# A nanobody against a DUF930 domain-containing protein

Target, a DUF930 domain-containing protein from Microbulbifer: MLHAPTAVVRFSLPLLAVLALSAWTRAADETVGEPQLSAAQTKVVEEQIAGLKSAEGRQLASKWSNAKKVAEVMCQPLALETLRARVPGTDRVFLGTEDQGTLTLSSNRLLSGRGELRLGNDWREFLFDCHLDPDTGKATAFRVTFEER

Starting nanobody (VHH): QVQLVETGGGLVQAGGSLRLSCAASGRTFSKYAIAWFRQAPGTEREFVALIFRGGETVYADSVKGRFVISRDNDKNMAYLQMNSLKSEDTAIYYCGALRSGFQLYILEASEFDYWGQGTQVTVSS

The two are predicted to dock like this:
């Protein structure tokens, strides 16, 4: 009577299924969080963060969401250029805030959100779309809509 | 937009404590990240501590465990509790305000939009 080999095989199947479910769940959690950046986009972001002078600054930026990393590294320069042309005298541009839902990376091709510009002593809110090229790690367009009221 | 005034500086013996206050004018104080920087003679302004709108904090390594930054958005106040003071803590302390808390160079003084006039802290041996 050889019942032990059959029982060992049955216990092995449940353990493999648990490991597979755990791996699948972790992969699903990672993809649900936000879109993955391309290799080129990741390189641009990592190089810019590594170039920060302070260790505290590098540590802080490394913990940002992909949306915030894209906003600060790829979109910000084009945003400033665009808003200076559209609203002469613009001296600061901020993309997103500390509030949730002010930046949305819907794919590695599009960041959308809410921002603010400074014009002298005045602040003006705007909505934006920032278009991205995953092959270069650059922003290719920055579009602004001002809210009335 | 925002005016900042620091108070609470003074002369203190090494090992002592001080509490600095940063009073802000304006209804939008809660929209700003608040930081303390310090400047000793012949140096650049040096980052000390930052508090985000939501209360998350960052400290320079030189002050971790000794200094505590806090804020009270209802009173338009930020504070720096300084304990176990050392002679190297002697400086003019400035509070600064930055509209958005998550900027690439947030720990650099050049990124802050508004500054107070400063308050002198002197730590004697």
């Amino acid at each position: 009577m050889l019942h032990a080999p059959t029982a060992v095989v049955r216990f092995s199947l449940p353990l493999l299924a648990v490991l597979a479910l755990s791996a699948w769940t972790r992969a699903a959690d990672e993809t649900v969080g936000e879109p993955q950046l391309s290799a080129a986009q990741t390189k641009v972001v990592e190089e810019q963060i590594a170039g920060l002078k302070s260790a505290e600054g590098r540590q802080l930026a490394s913990k940002w969401s992909n949306a915030k990393k894209v906003a600060e590294v790829m979109c910000q320069p084009l945003a400033l250029e665009t808003l200076r042309a559209r609203v002469p005298g613009t001296d600061r541009v901020f993309l997103g805030t500390e509030d949730q839902g002010t930046l949305t990376l819907s794919s590695n091709r599009l960041l959308s959100g809410r921002g603010e510009l400074r014009l002298g002593n005045d602040w003006r809110e705007f909505l934006f779309d920032c278009h991205l090229d995953p092959d270069t790690g650059k922003a290719t367009a920055f579009r602004v809509t001002f809210e009335e009221r | 937009q925002v005016q900042l005034v620091e108070t609470g500086g003074g002369l203190v013996q090494a090992g002592g404590s001080l509490r600095l206050s940063c009073a802000a004018s304006g209804r939008t104080f809660s929209k700003y990240a608040i930081a303390w920087f310090r400047q000793a003679p012949g140096t650049e302004r040096e980052f000390v501590a930052l508090i985000f709108r939501g209360g998350e904090t960052v400290y320079a390594d030189s002050v971790k465990g000794r200094f505590v930054i806090s804020r009270d958005n209802d009173k338009n106040m930020a504070y720096l509790q300084m304990n176990s003071l050392k002679s190297e803590d002697t400086a003019i302390y400035y509070c600064g305000a930055l509209r958005s808390g998550f900027q690439l160079y947030i720990l650099e003084a050049s990124e802050f939009d508004y500054w107070g006039q400063g308050t002198q802290v002197t730590v004697s041996s």

Residues are numbered sequentially along each chain, not by an antibody scheme. All structures here were computed, and every statement about binding rests on a prediction of interface quality rather than a measurement.

The site spanned target helices bearing L60, K68 and E72, strands bearing R92, F94, E116 and R118, and loops bearing L52, W64, E98, D99 and W123. The nanobody's CDR3 made most of the contacts, while CDR2 reached target L60, E98 and D99. Each variant was compared with the parent, the best design up to that point.

## CDR3 across the strands and helices

S100N, in CDR3, left predicted binding essentially unchanged. Like serine, asparagine rested on target F94, and it added a hydrogen bond to the backbone of target G96. Two contacts elsewhere disappeared, perhaps offsetting it. The parent was kept.

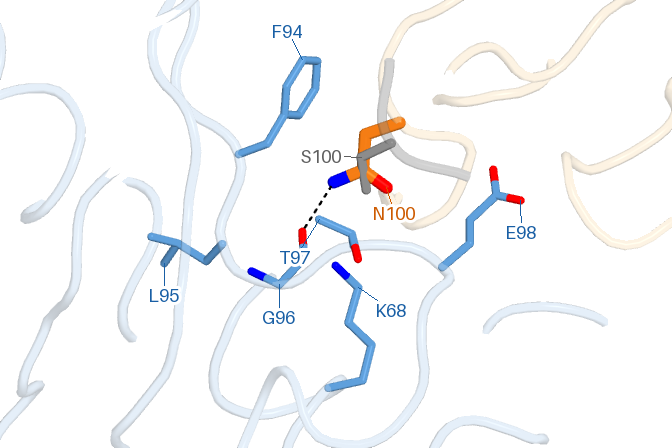
S100N beside target F94 and G96, with the old side chain gray, the new one orange and target residues blue. Here and below, any dashes link polar atoms that lie close in one sampled model; the discussion ignores those that don't recur across predictions.

Y105P with L107R, both in CDR3, brought a large predicted loss. The tyrosine had hydrogen-bonded to target Q48 and touched L52, and the leucine had lain against target E56 and G57. The variant could not be placed reliably, so neither a proline-constrained backbone nor the added charge could be singled out.

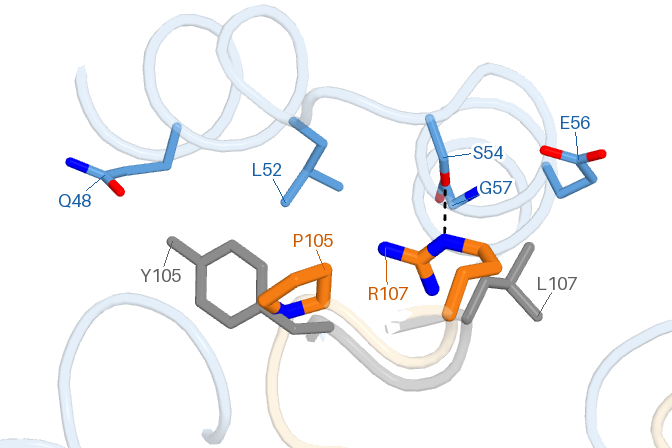
Y105P and L107R with target Q48, L52, E56 and G57.

Pairing I106L with D113V in CDR3 also caused a large predicted loss. Position 106 only grazed target L60 with either side chain. The aspartate, however, had formed salt bridges with target R92 and R118, whereas valine merely touched R118. The missing charge was the likelier cause.

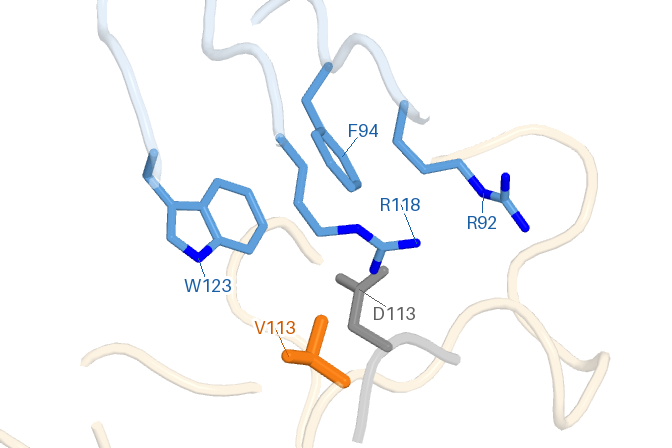
D113V near target R92 and R118.

G54R in CDR2 with Q103I in CDR3 gave a predicted gain. Arginine traded glycine's backbone hydrogen bond to target E98 for a salt bridge with target D99. Isoleucine kept glutamine's contact with target F94 and also reached E72. A positive charge suits an acidic loop, and a nonpolar side chain suits an aromatic ring, but neither mutation was tested alone. This variant became the parent.

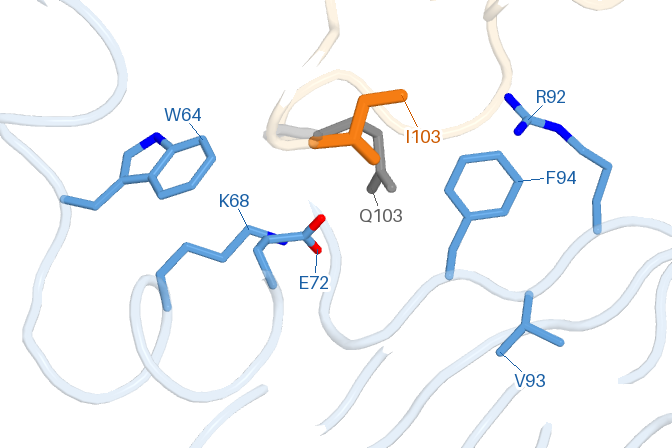
Q103I among target W64, E72 and F94.

A large predicted loss followed L107E with D113I, and no dependable binding arrangement emerged. Glutamate replaced a leucine that had contacted target E56, G57 and L60, possibly bringing like charges together. Isoleucine removed the charge that had paired with target R92 and R118. Either could have been responsible.

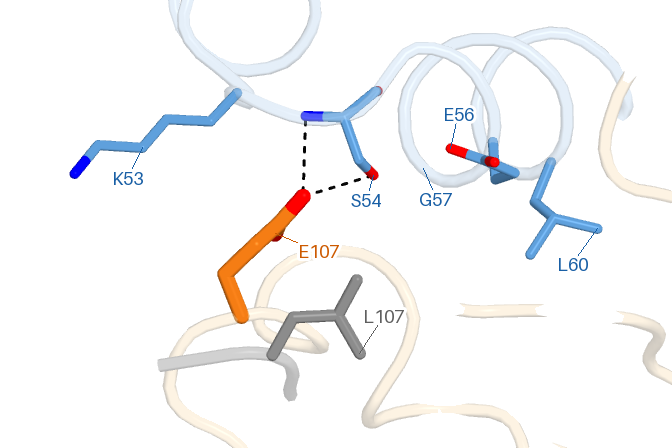
L107E with target E56, G57 and L60.

L104R with Y114V, both in CDR3, produced another large predicted loss. The leucine had nestled against target L52 and W64, its backbone hydrogen-bonded to E72, while the tyrosine had only brushed target R118 and W123. Neither replacement held a consistent contact. Putting a charge at a hydrophobic patch seemed the more damaging change.

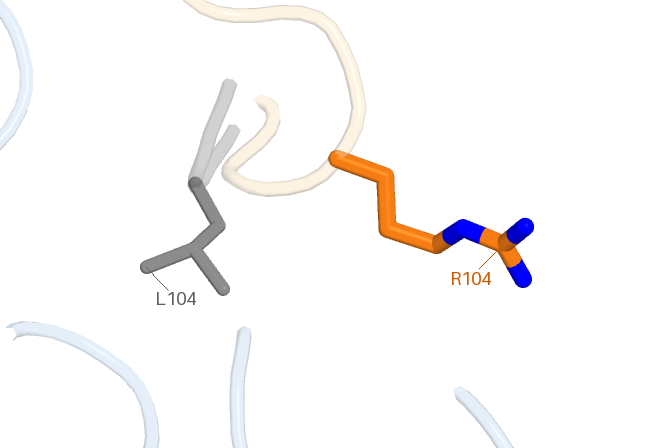
L104R, with the old binder overlaid on the new pose and no target residue near enough to draw.

## Around the acidic loop and target F94

R53P, in CDR2, led to a predicted loss. Arginine had formed a salt bridge with target D99 and both touched E98 and bonded to it through a backbone hydrogen bond. Proline, which has neither a charge nor a backbone NH, scarcely reached E98, a plausible reason for the decline.

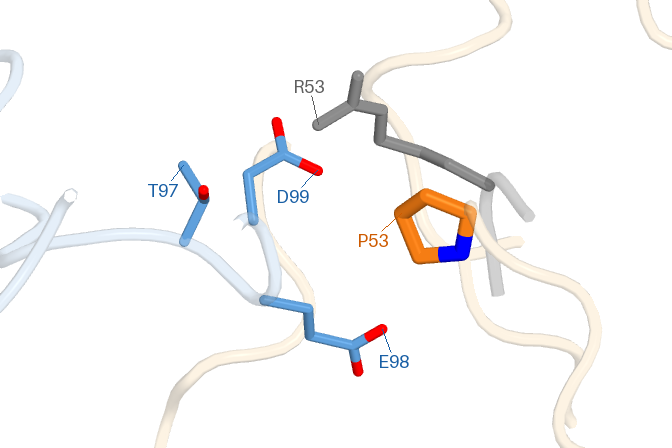
R53P at target T97, E98 and D99.

S100N, now tried on the parent carrying R54 and I103, again made no appreciable predicted difference. It kept the contact with target F94 and added the hydrogen bond to G96, which was apparently insufficient alone. It was not adopted.

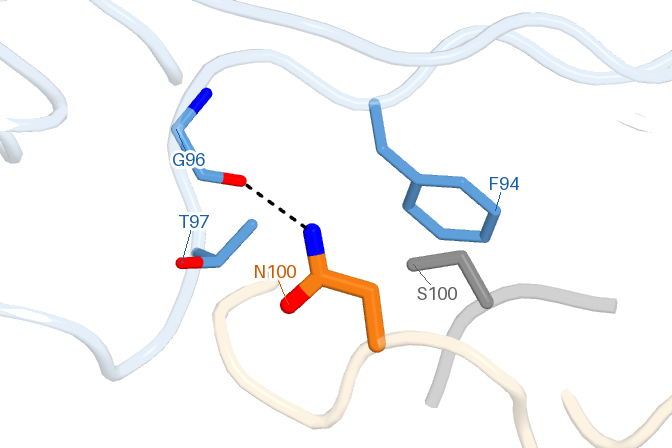
S100N alongside target F94, G96 and T97.

Combining R53P with R99S in CDR3 resulted in a large predicted loss. Proline again gave up the salt bridge to target D99. Serine still touched target F94 and W123 but lost arginine's salt bridge to E116, which the binder's K31 took up. The drop exceeded that of R53P alone, suggesting that serine added a cost.

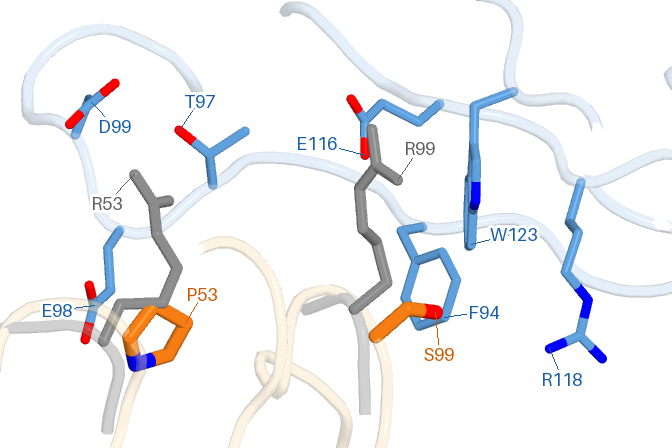
R99S and R53P with target F94, E98, D99, E116 and W123.

R99H with S100N yielded a predicted gain. Histidine stayed against target W123, left F94, and exchanged the salt bridge to E116 for a hydrogen bond. Asparagine bonded to the target G96 backbone as before, and the binder's F102 picked up target W64. Since S100N alone had been neutral, the benefit probably came from histidine or from the pairing; a compact polar ring may suit the space beside W123. Both mutations passed into the new parent.

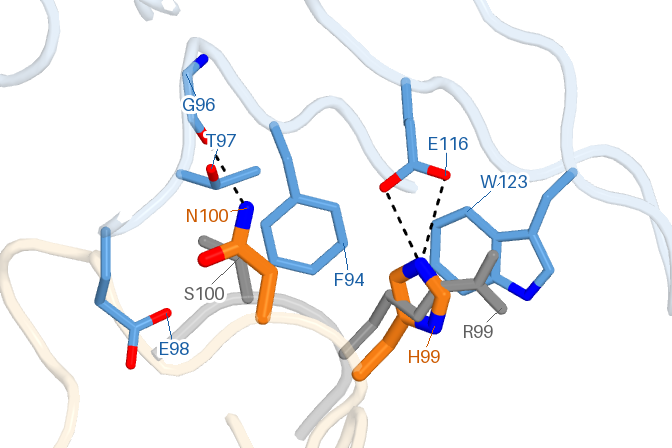
R99H and S100N with target F94, G96, E116 and W123.

For N100Y, the prediction was a loss. Tyrosine touched target F94, T97 and E116 and hydrogen-bonded to E116, but gave up the bond to G96. The binder's F102 and L104 each shed a contact too. Since serine and asparagine had performed alike, the larger ring may have displaced neighbouring parts of the loop.

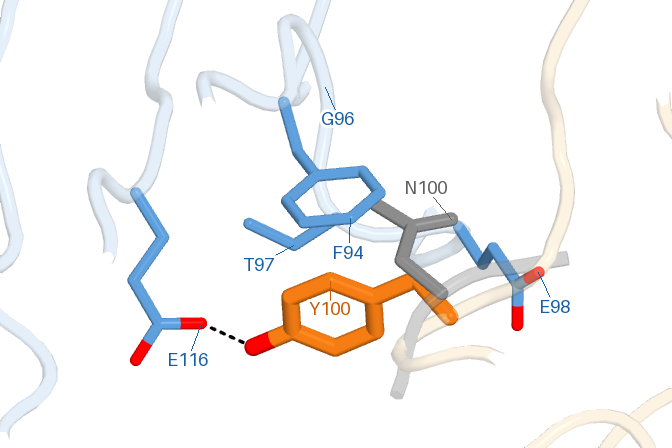
N100Y among target F94, G96, T97 and E116.

## The middle of CDR3 and target W64

F102S incurred a large predicted loss. Phenylalanine had contacted target W64, K68, T97 and E98, with a backbone hydrogen bond to K68. Serine only skimmed target E72 and F94, and the binder's N100 and I103 lost contacts as well. The ring probably filled a space that held the loop in position.

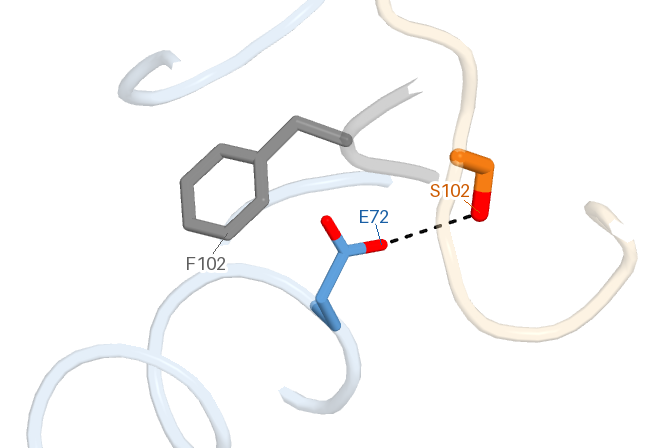
F102S near target E72, with the old binder overlaid on the new pose.

F102I with D113A likewise showed a large predicted loss. Isoleucine preserved phenylalanine's contacts except for target T97, whereas alanine abandoned the salt bridges to target R92 and R118. The binder's E111 also lost its backbone hydrogen bond to R92. This pointed toward D113A, without clearing isoleucine.

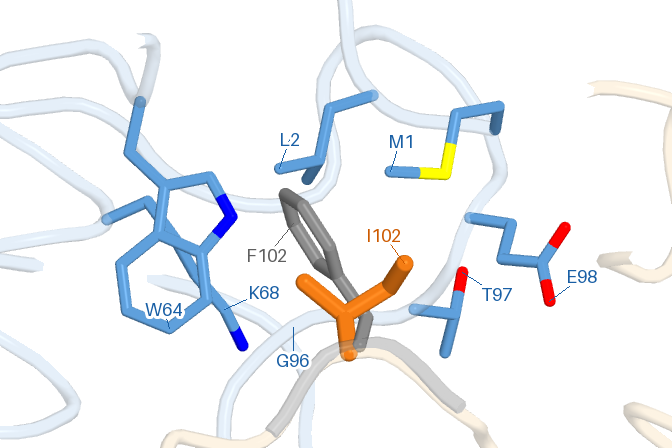
F102I with target W64, K68, T97 and E98.

On its own, L104R was enough for a large predicted loss. Leucine had touched target Q48, L52, W64 and E72; arginine retained only E72, without the backbone hydrogen bond. Even with that glutamate nearby, a positive charge appeared unable to replace hydrophobic packing.

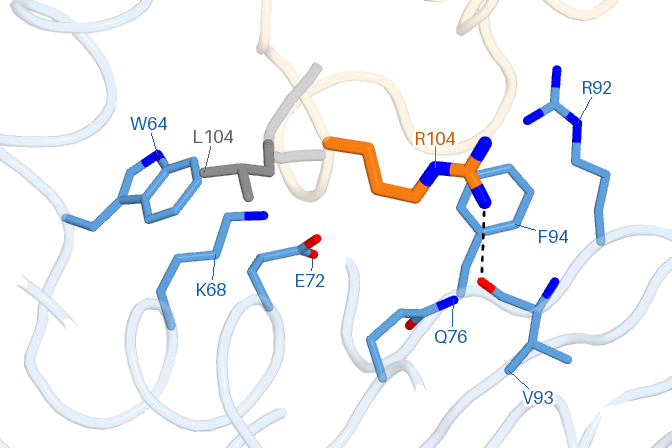
L104R near target W64, K68 and E72.

Y105N delivered a predicted gain and became the parent. Asparagine dropped tyrosine's hydrogen bond to target Q48 and made only glancing contact with L52, so local contacts did not explain the result. Elsewhere, binder R53 reached target T97, binder D61 touched target E56, and binder N100 hydrogen-bonded to target E116. The smaller side chain may have let the nanobody settle differently.

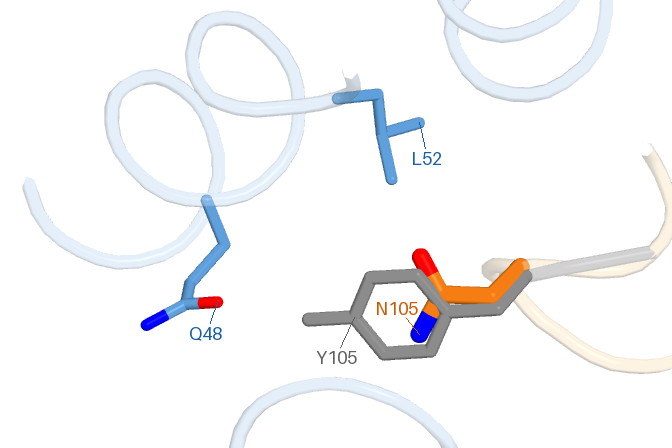
Y105N with target Q48 and L52.

## The charged edges of the site

D113F came out as a predicted loss. Phenylalanine lay against target R118 and G120 but could not form the salt bridges to R92 and R118. An aromatic ring can stack on arginine, yet here that seemed a poor substitute for a negative charge.

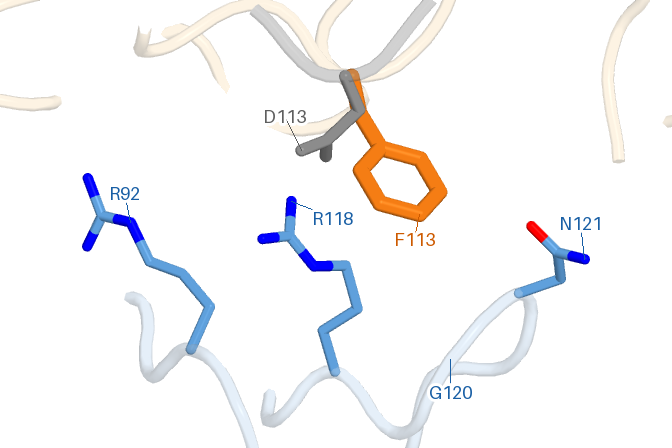
D113F with target R92, R118 and G120.

Shortening a CDR3 side chain with E111D caused a large predicted loss. Both the salt bridge and the backbone hydrogen bond to target R92 survived, so these contacts offered no explanation. Binder R53 and D61 lost contacts farther away, hinting that the shorter reach shifted the nanobody.

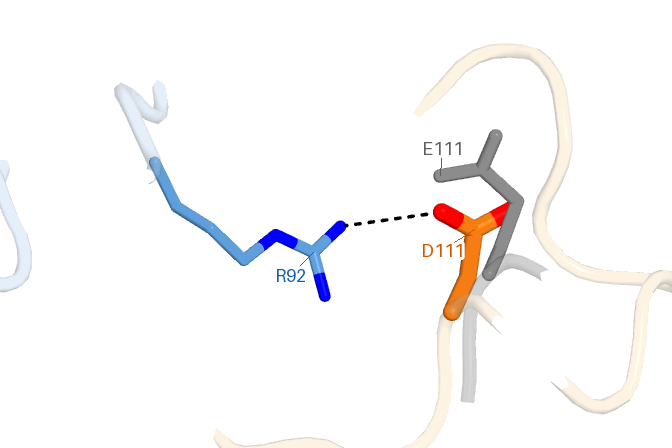
E111D beside target R92.

R53D with R54V registered a predicted loss. Both arginines had formed salt bridges with the target's acidic loop, R53 with E98 and D99, and R54 with D99. Aspartate instead placed a like charge near E98, and valine made no lasting contact. Lost charge complementarity was the likely reason, though each mutation's share was unknown.

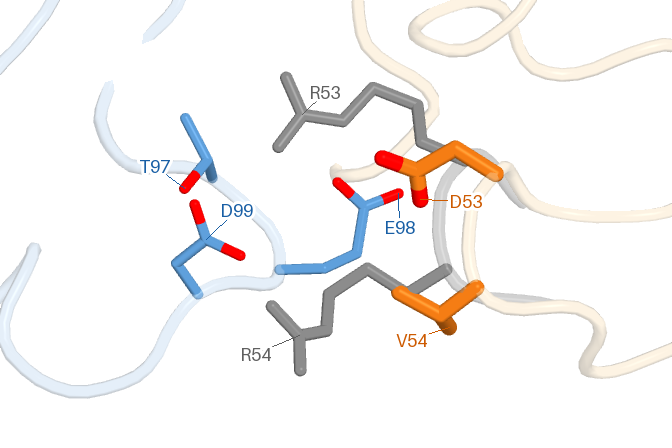
R53D and R54V at target T97, E98 and D99.

## The whole interface

The best design carried G54R, R99H, S100N, Q103I and Y105N. It showed a large predicted gain over the start, with a confidently modelled interface.

Its sequence: QVQLVETGGGLVQAGGSLRLSCAASGRTFSKYAIAWFRQAPGTEREFVALIFRRGETVYADSVKGRFVISRDNDKNMAYLQMNSLKSEDTAIYYCGALHNGFILNILEASEFDYWGQGTQVTVSS

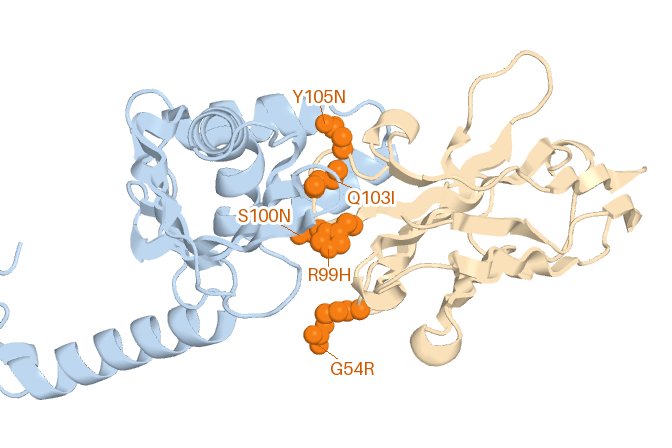
The final complex, with the target pale blue, the binder pale orange and side chains differing from the start as orange spheres.

Against this target, the predictions favored a hydrophobic centre in CDR3: F102 against target W64 and K68, and L104 against target L52 and W64. Serine at 102 and arginine at 104 were both costly. Binder I103 on target F94 and L107 along the E56–G57 helix accompanied them, though their individual contributions were not isolated.

Around that centre, the predictions favored complementary charges: arginine at binder 53, and probably 54, facing target E98 and D99, with E111 and D113 facing target R92 and R118. They disfavored proline at 53, uncharged replacements at 113, and even the shorter acid at 111.

Modest polar side chains were preferred elsewhere in the binder: H99 beside target W123, paired with N100 near target G96 and E116, and N105 at the rim. Tyrosine at either 100 or 105 made more direct contacts than asparagine, yet was predicted to bind less well.